Designing a minibinder for Slr6045

The target is the Slr6045 protein of Cyanophyceae, or possibly one domain of it: MLLTSMDQNEWVIFAELQRSDFELIVSILSDHFPRLEWGSQCDDWIWIYRRDYKLEIDSFSSMELEVKAQRKAYGLAQEVLSLLPPSVFIDVFECPKLDFTR

The starting binder is: EYEIRFPKGNYDVGIREEVEKGKNVLLIKFVDRDTRNAISIIYDIDTKKILSVARFDASEHKTEVIYKK

Every structure and outcome here comes from computation, and no affinity has been measured.

1. What happens when binder alanine 38 to glutamate is combined with phenylalanine 56 to leucine? The predicted effect is negative, so the starting design remains the baseline. On strand 3, Ala38 grazes target Phe60 and Ser61, while Phe56 on strand 4 rests against both and against Thr101. The variant cannot be placed reliably, and this trial cannot separate the substitutions.

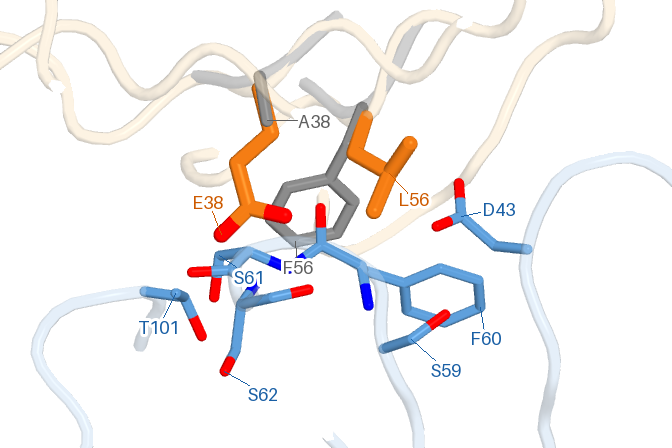
Alanine 38 to glutamate and phenylalanine 56 to leucine, overlaid on the earlier pose near target Phe60 and Ser61, with old side chains gray, new ones orange and target residues blue. Only one of the repeated predictions is pictured each time, with dashes for its possible hydrogen bonds; a bond that most other predictions lack is treated as absent in the text.

2. How do histidine 61 to glycine and threonine 63 to proline, both on binder strand 5, fare? The pair is predicted to bind better and becomes the baseline. Gly61 gives up histidine's hydrogen bonds to target Glu56 and Arg102, while Pro63 keeps threonine's contact with target Phe60. Binder Arg36 gains a backbone hydrogen bond to target Ser61. Proline's ring may suit an aromatic neighbor, but neither substitution can be credited alone.

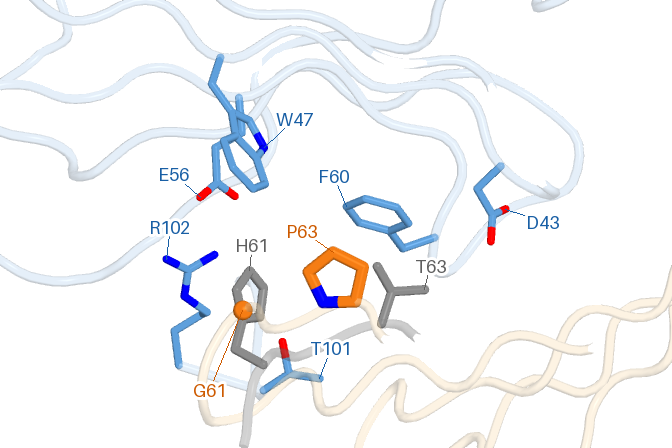
Histidine 61 to glycine and threonine 63 to proline, near target Trp47, Phe60 and Arg102.

3. What follows from binder arginine 36 to methionine with alanine 58 to isoleucine? The result is a large predicted loss. Arg36, on strand 3, forms salt bridges with target Glu66 and Asp99, and the loop residue Ala58 touches target Thr101. The variant's placement is uncertain. Lost charge, added bulk or both could be responsible.

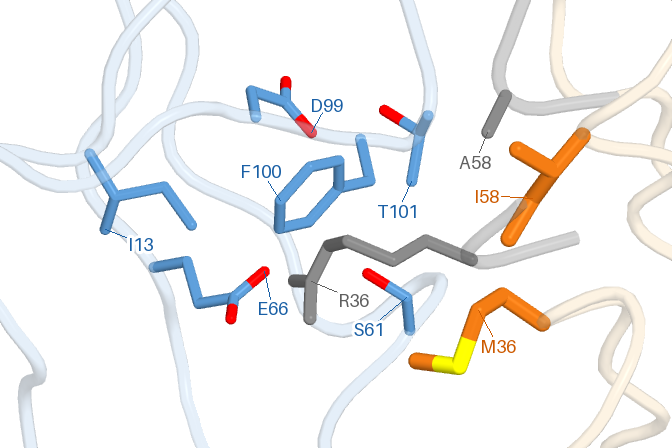
Arginine 36 to methionine and alanine 58 to isoleucine, near target Glu66, Asp99 and Thr101.

4. What does leucine 27 to isoleucine do on binder strand 2? It is predicted to bind much worse. Both side chains lie against target Met63, so the contacts do not explain the drop.

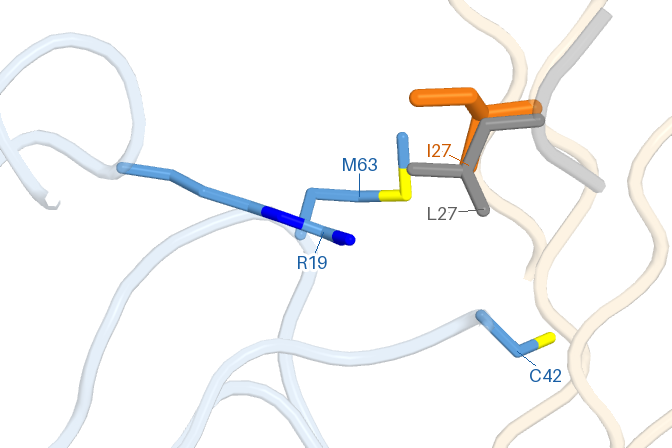
Leucine 27 to isoleucine, near target Arg19, Cys42 and Met63.

5. And valine 31 to serine, on the same strand? The predicted effect is strongly negative. Valine sits against target Ser61, which the smaller, polar serine hardly reaches. Lost packing probably outweighs a new backbone hydrogen bond from binder Thr35 to target Thr101.

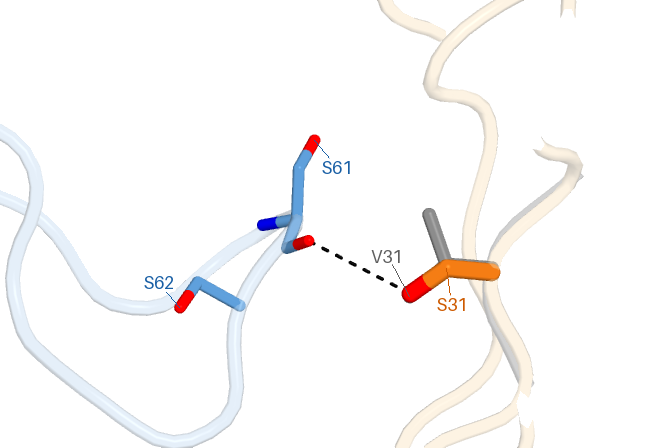
Valine 31 to serine, beside target Ser61 and Ser62.

6. How does binder arginine 36 to tyrosine turn out? A large loss is predicted. Tyrosine lies against target Phe100 and Thr101, but the salt bridges to Glu66 and Asp99 and the backbone hydrogen bond to Ser61 disappear. As with methionine, a neutral side chain seems a poor match for these acidic target residues.

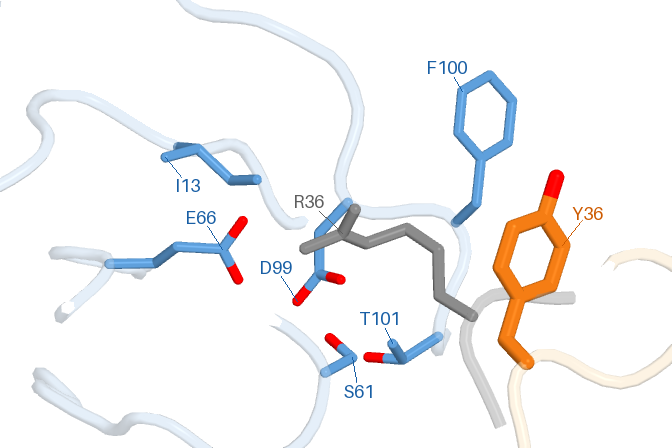
Arginine 36 to tyrosine, near target Glu66, Asp99, Phe100 and Thr101.

7. What is the effect of binder phenylalanine 56 to leucine by itself? The variant is predicted to bind far worse and has no dependable placement. Phenylalanine meets target Phe60, and leucine may lack the broad, flat surface this contact needs. The substitution could account for the loss in trial 1, leaving the role of binder Glu38 unknown.

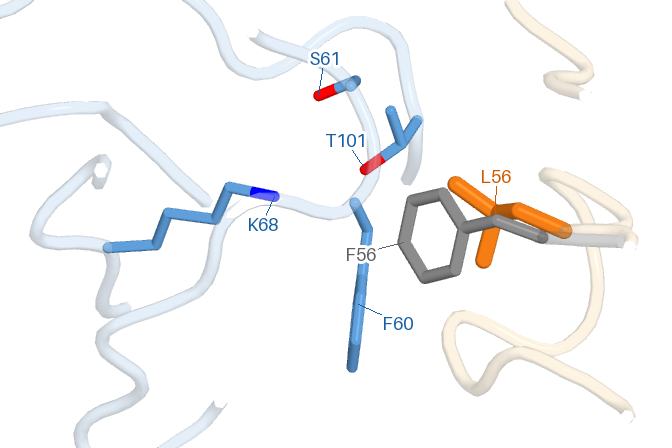
Phenylalanine 56 to leucine, near target Phe60, Ser61 and Lys68.

8. What comes of binder valine 31 to isoleucine? Predicted binding is essentially unchanged, and the baseline keeps valine. Isoleucine preserves the contact with target Ser61 and extends to Ser62. Either branched, nonpolar side chain apparently supplies the packing that serine lacks.

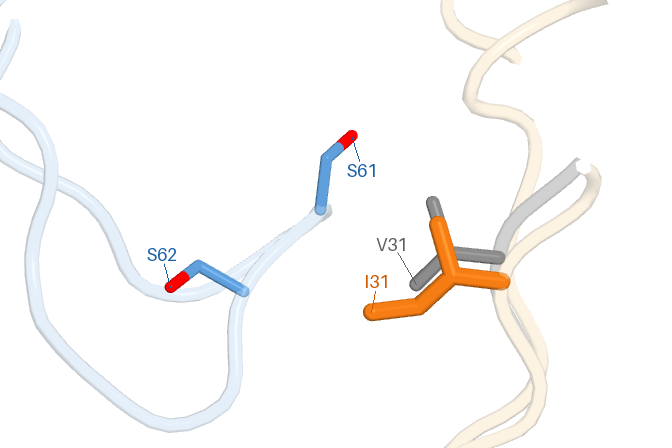
Valine 31 to isoleucine, beside target Ser61 and Ser62.

9. Where does binder phenylalanine 56 to tyrosine lead? It brings a predicted gain and joins the baseline. The ring stays against target Phe60, and the residue now hydrogen-bonds to target Lys68. The likely benefit is that a hydroxyl adds a polar link without sacrificing aromatic packing.

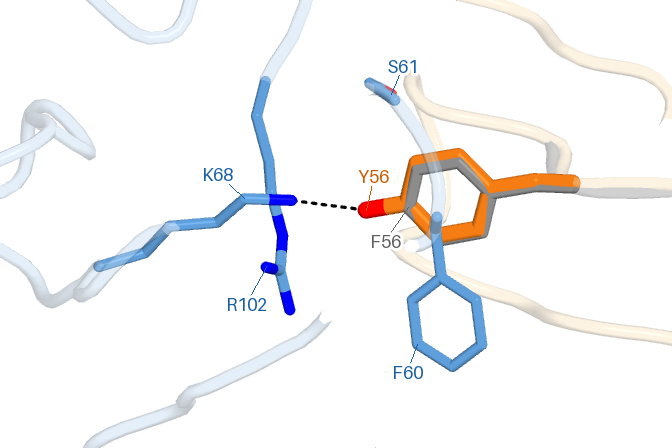
Phenylalanine 56 to tyrosine, near target Phe60 and Lys68.

10. How does arginine 16 to isoleucine fare on binder strand 1? The predicted effect is negative. Isoleucine still touches target Met63 but loses arginine's hydrogen bond to that residue's backbone and its salt bridge to target Glu64. Binder Glu18 picks up a salt bridge to target Arg19, apparently without making up the difference.

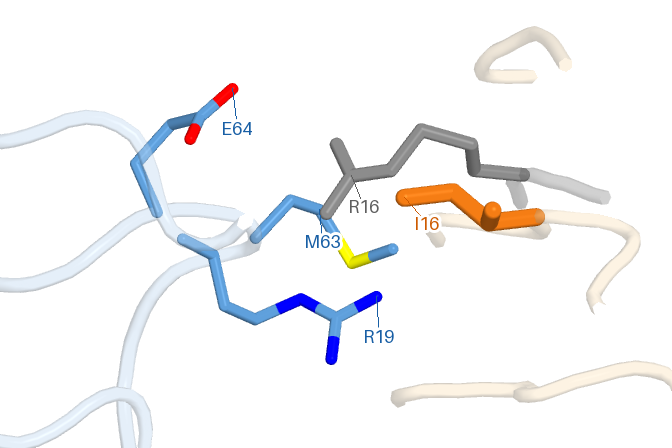
Arginine 16 to isoleucine, near target Arg19, Met63 and Glu64.

11. What if binder leucine 27 to isoleucine accompanies valine 31 to isoleucine? The prediction stays about level, and neither is kept. Ile27 has only a faint hold on leucine's partners, target Arg19 and Met63, while Ile31 again adds target Ser62. The large loss of trial 4 does not recur, but since the baseline now has Tyr56, Ile31 cannot be singled out as the reason.

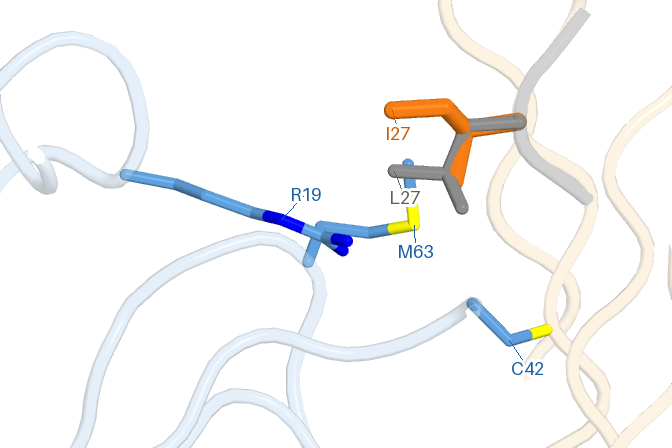
Leucine 27 to isoleucine, shown with target Arg19, Cys42 and Met63.

12. What about binder arginine 16 to phenylalanine? No real change is predicted, so arginine stays. Like isoleucine, phenylalanine retains contact with target Met63 and forfeits the polar links to Met63 and Glu64. Those links therefore seem dispensable, perhaps because a large ring covers methionine better than isoleucine does.

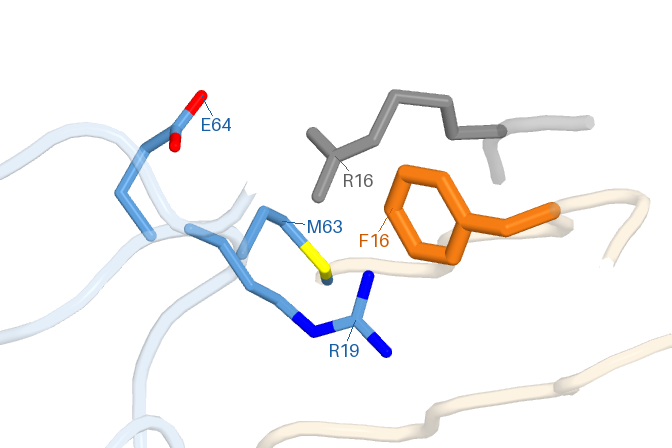
Arginine 16 to phenylalanine, near target Arg19, Met63 and Glu64.

13. What results from binder glutamate 20 to aspartate together with alanine 54 to isoleucine? The pair is predicted to bind much worse. At position 20, on strand 1, neither acid engages the target consistently. On strand 4, Ile54 adds target Gln41 to alanine's contact with Cys42. Crowding there is plausible, though the substitutions are not tested separately.

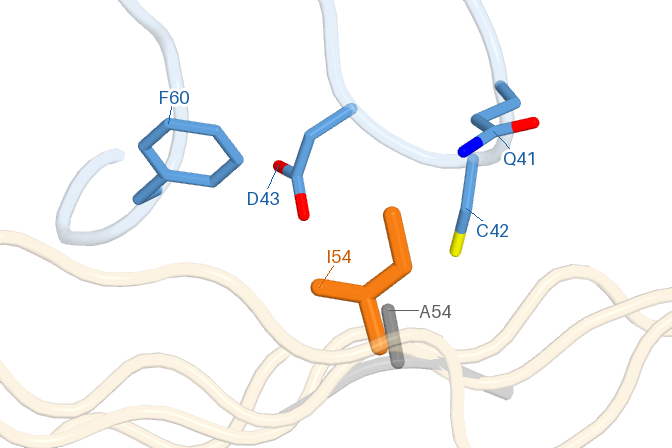
Alanine 54 to isoleucine, near target Gln41, Cys42 and Asp43.

14. How does alanine 58 to glutamine play out in its binder loop? It gives a predicted loss. Alanine only brushes target Thr101 and Arg102, whereas glutamine hydrogen-bonds to target Asp99 and Thr101. However, binder Tyr56 loses its bond to target Lys68, and binder Ser52 leaves target Cys42. The longer side chain may gain its bonds by shifting the interface.

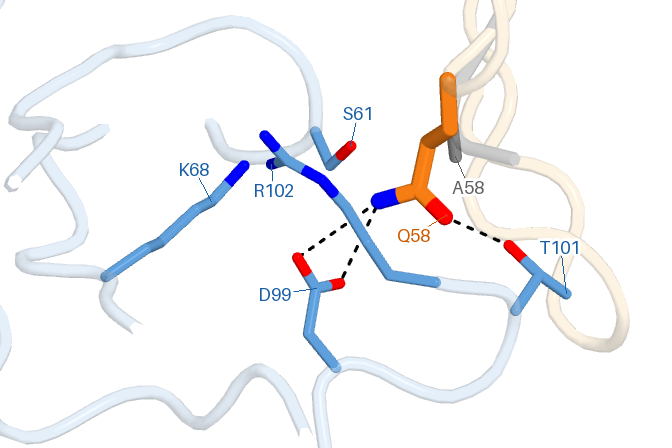
Alanine 58 to glutamine, near target Lys68, Asp99 and Thr101.

15. What do binder glutamate 20 to valine and valine 31 to phenylalanine do together? Their predicted effect is strongly negative, and no reliable complex emerges. Glu20 has no lasting target partner to lose, while Val31 lies against target Ser61. A ring may be too big there, but Val20 cannot be excluded as a cause.

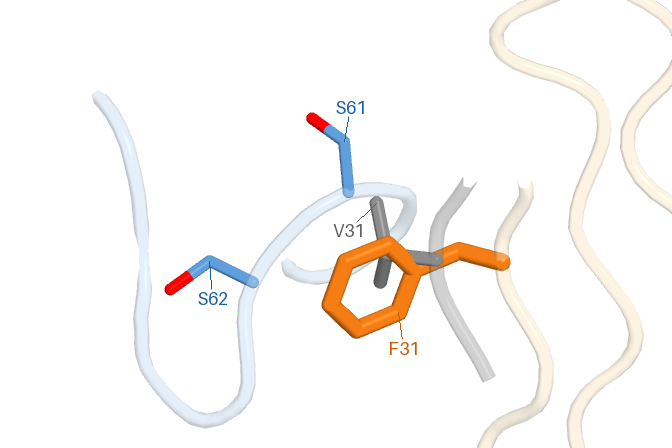
Valine 31 to phenylalanine, beside target Ser61 and Ser62.

16. What happens with binder glutamate 20 to arginine? This variant is predicted to bind better and becomes the baseline. Where glutamate makes no consistent contact, arginine forms a salt bridge with target Asp44 and hydrogen-bonds to the backbone of target Ser40 and Cys42. A long, positive side chain seems to suit this acidic loop, despite the nearby positive charge of target Arg19.

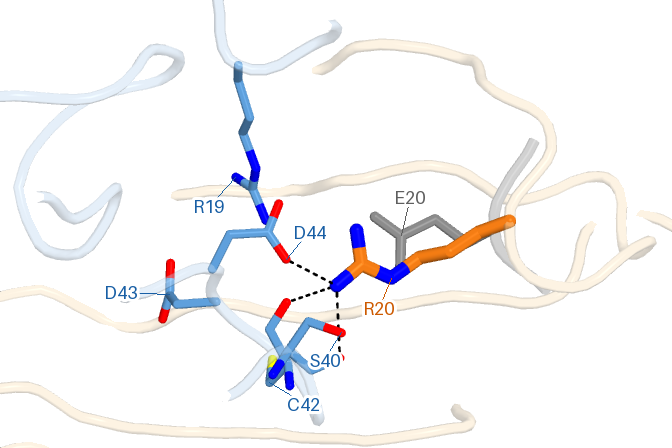
Glutamate 20 to arginine, near target Arg19, Ser40, Cys42 and Asp44.

17. How do binder isoleucine 42 to phenylalanine and tyrosine 56 to leucine fare? A large predicted loss follows, with the binder's position unresolved. Ile42, on strand 3, contacts target Cys42, and Tyr56 engages target Phe60 and Lys68. Given trial 7, leucine is a likely cause, and the effect of binder Phe42 remains open.

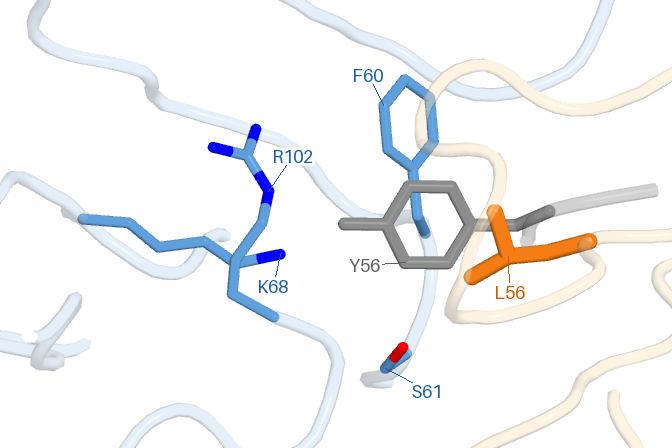
Tyrosine 56 to leucine, near target Phe60 and Lys68.

18. What does lysine 29 to methionine do on binder strand 2? It is predicted to bind far worse, and its placement is unreliable. Lysine forms a salt bridge with target Asp43, hydrogen-bonds to the backbone of target Ser59 and Phe60, and lies along Ser62 and Met63. Methionine is similarly long but lacks the charged amino group, which probably ties these target loops to the binder.

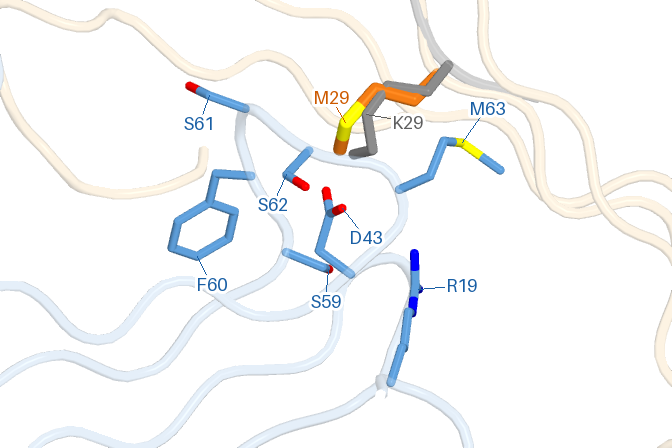
Lysine 29 to methionine, overlaid on the earlier pose near target Asp43, Ser59 and Phe60.

19. What is the outcome of binder arginine 20 to glutamine? The predicted effect is negative, so arginine stays. Glutamine keeps none of the links to target Ser40, Cys42 and Asp44. Together with the glutamate result, this suggests that the position needs positive charge and reach as well as polarity.

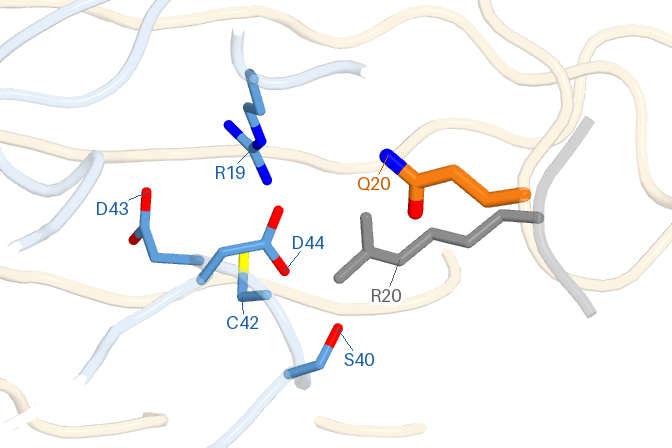
Arginine 20 to glutamine, near target Ser40, Cys42 and Asp44.

The best design is the baseline from trial 16, carrying glutamate 20 to arginine, phenylalanine 56 to tyrosine, histidine 61 to glycine and threonine 63 to proline. It has a confidently modelled interface and is predicted to bind far better than the start.

Its sequence is: EYEIRFPKGNYDVGIREEVRKGKNVLLIKFVDRDTRNAISIIYDIDTKKILSVARYDASEGKPEVIYKK

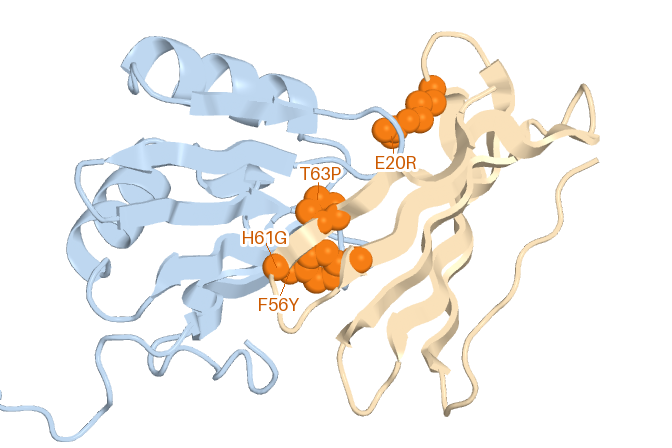
The whole final complex, with the target pale blue, the binder pale orange and side chains that differ from the start as orange spheres.

Against this target, the predictions favor positive side chains that reach acidic residues: binder Lys29 for target Asp43, binder Arg20 for target Asp44, and binder Arg36 for target Glu66 and Asp99. They also favor an aromatic residue at binder position 56, preferably tyrosine, which meets target Phe60 and bonds to Lys68. Binder Gly61 and Pro63 are favored as a pair, with the proline against target Trp47 and Phe60.

Elsewhere on the binder, the predictions support valine or isoleucine at 31, beside target Ser61, and arginine or phenylalanine at 16, beside target Met63. Leucine is the safer choice at 27, as is alanine at 54 and 58, although the evidence at 54 comes only from a paired substitution. They argue against neutral replacements at 20, 29 and 36, leucine at 56, serine at 31, isoleucine at 16 and glutamine at 58.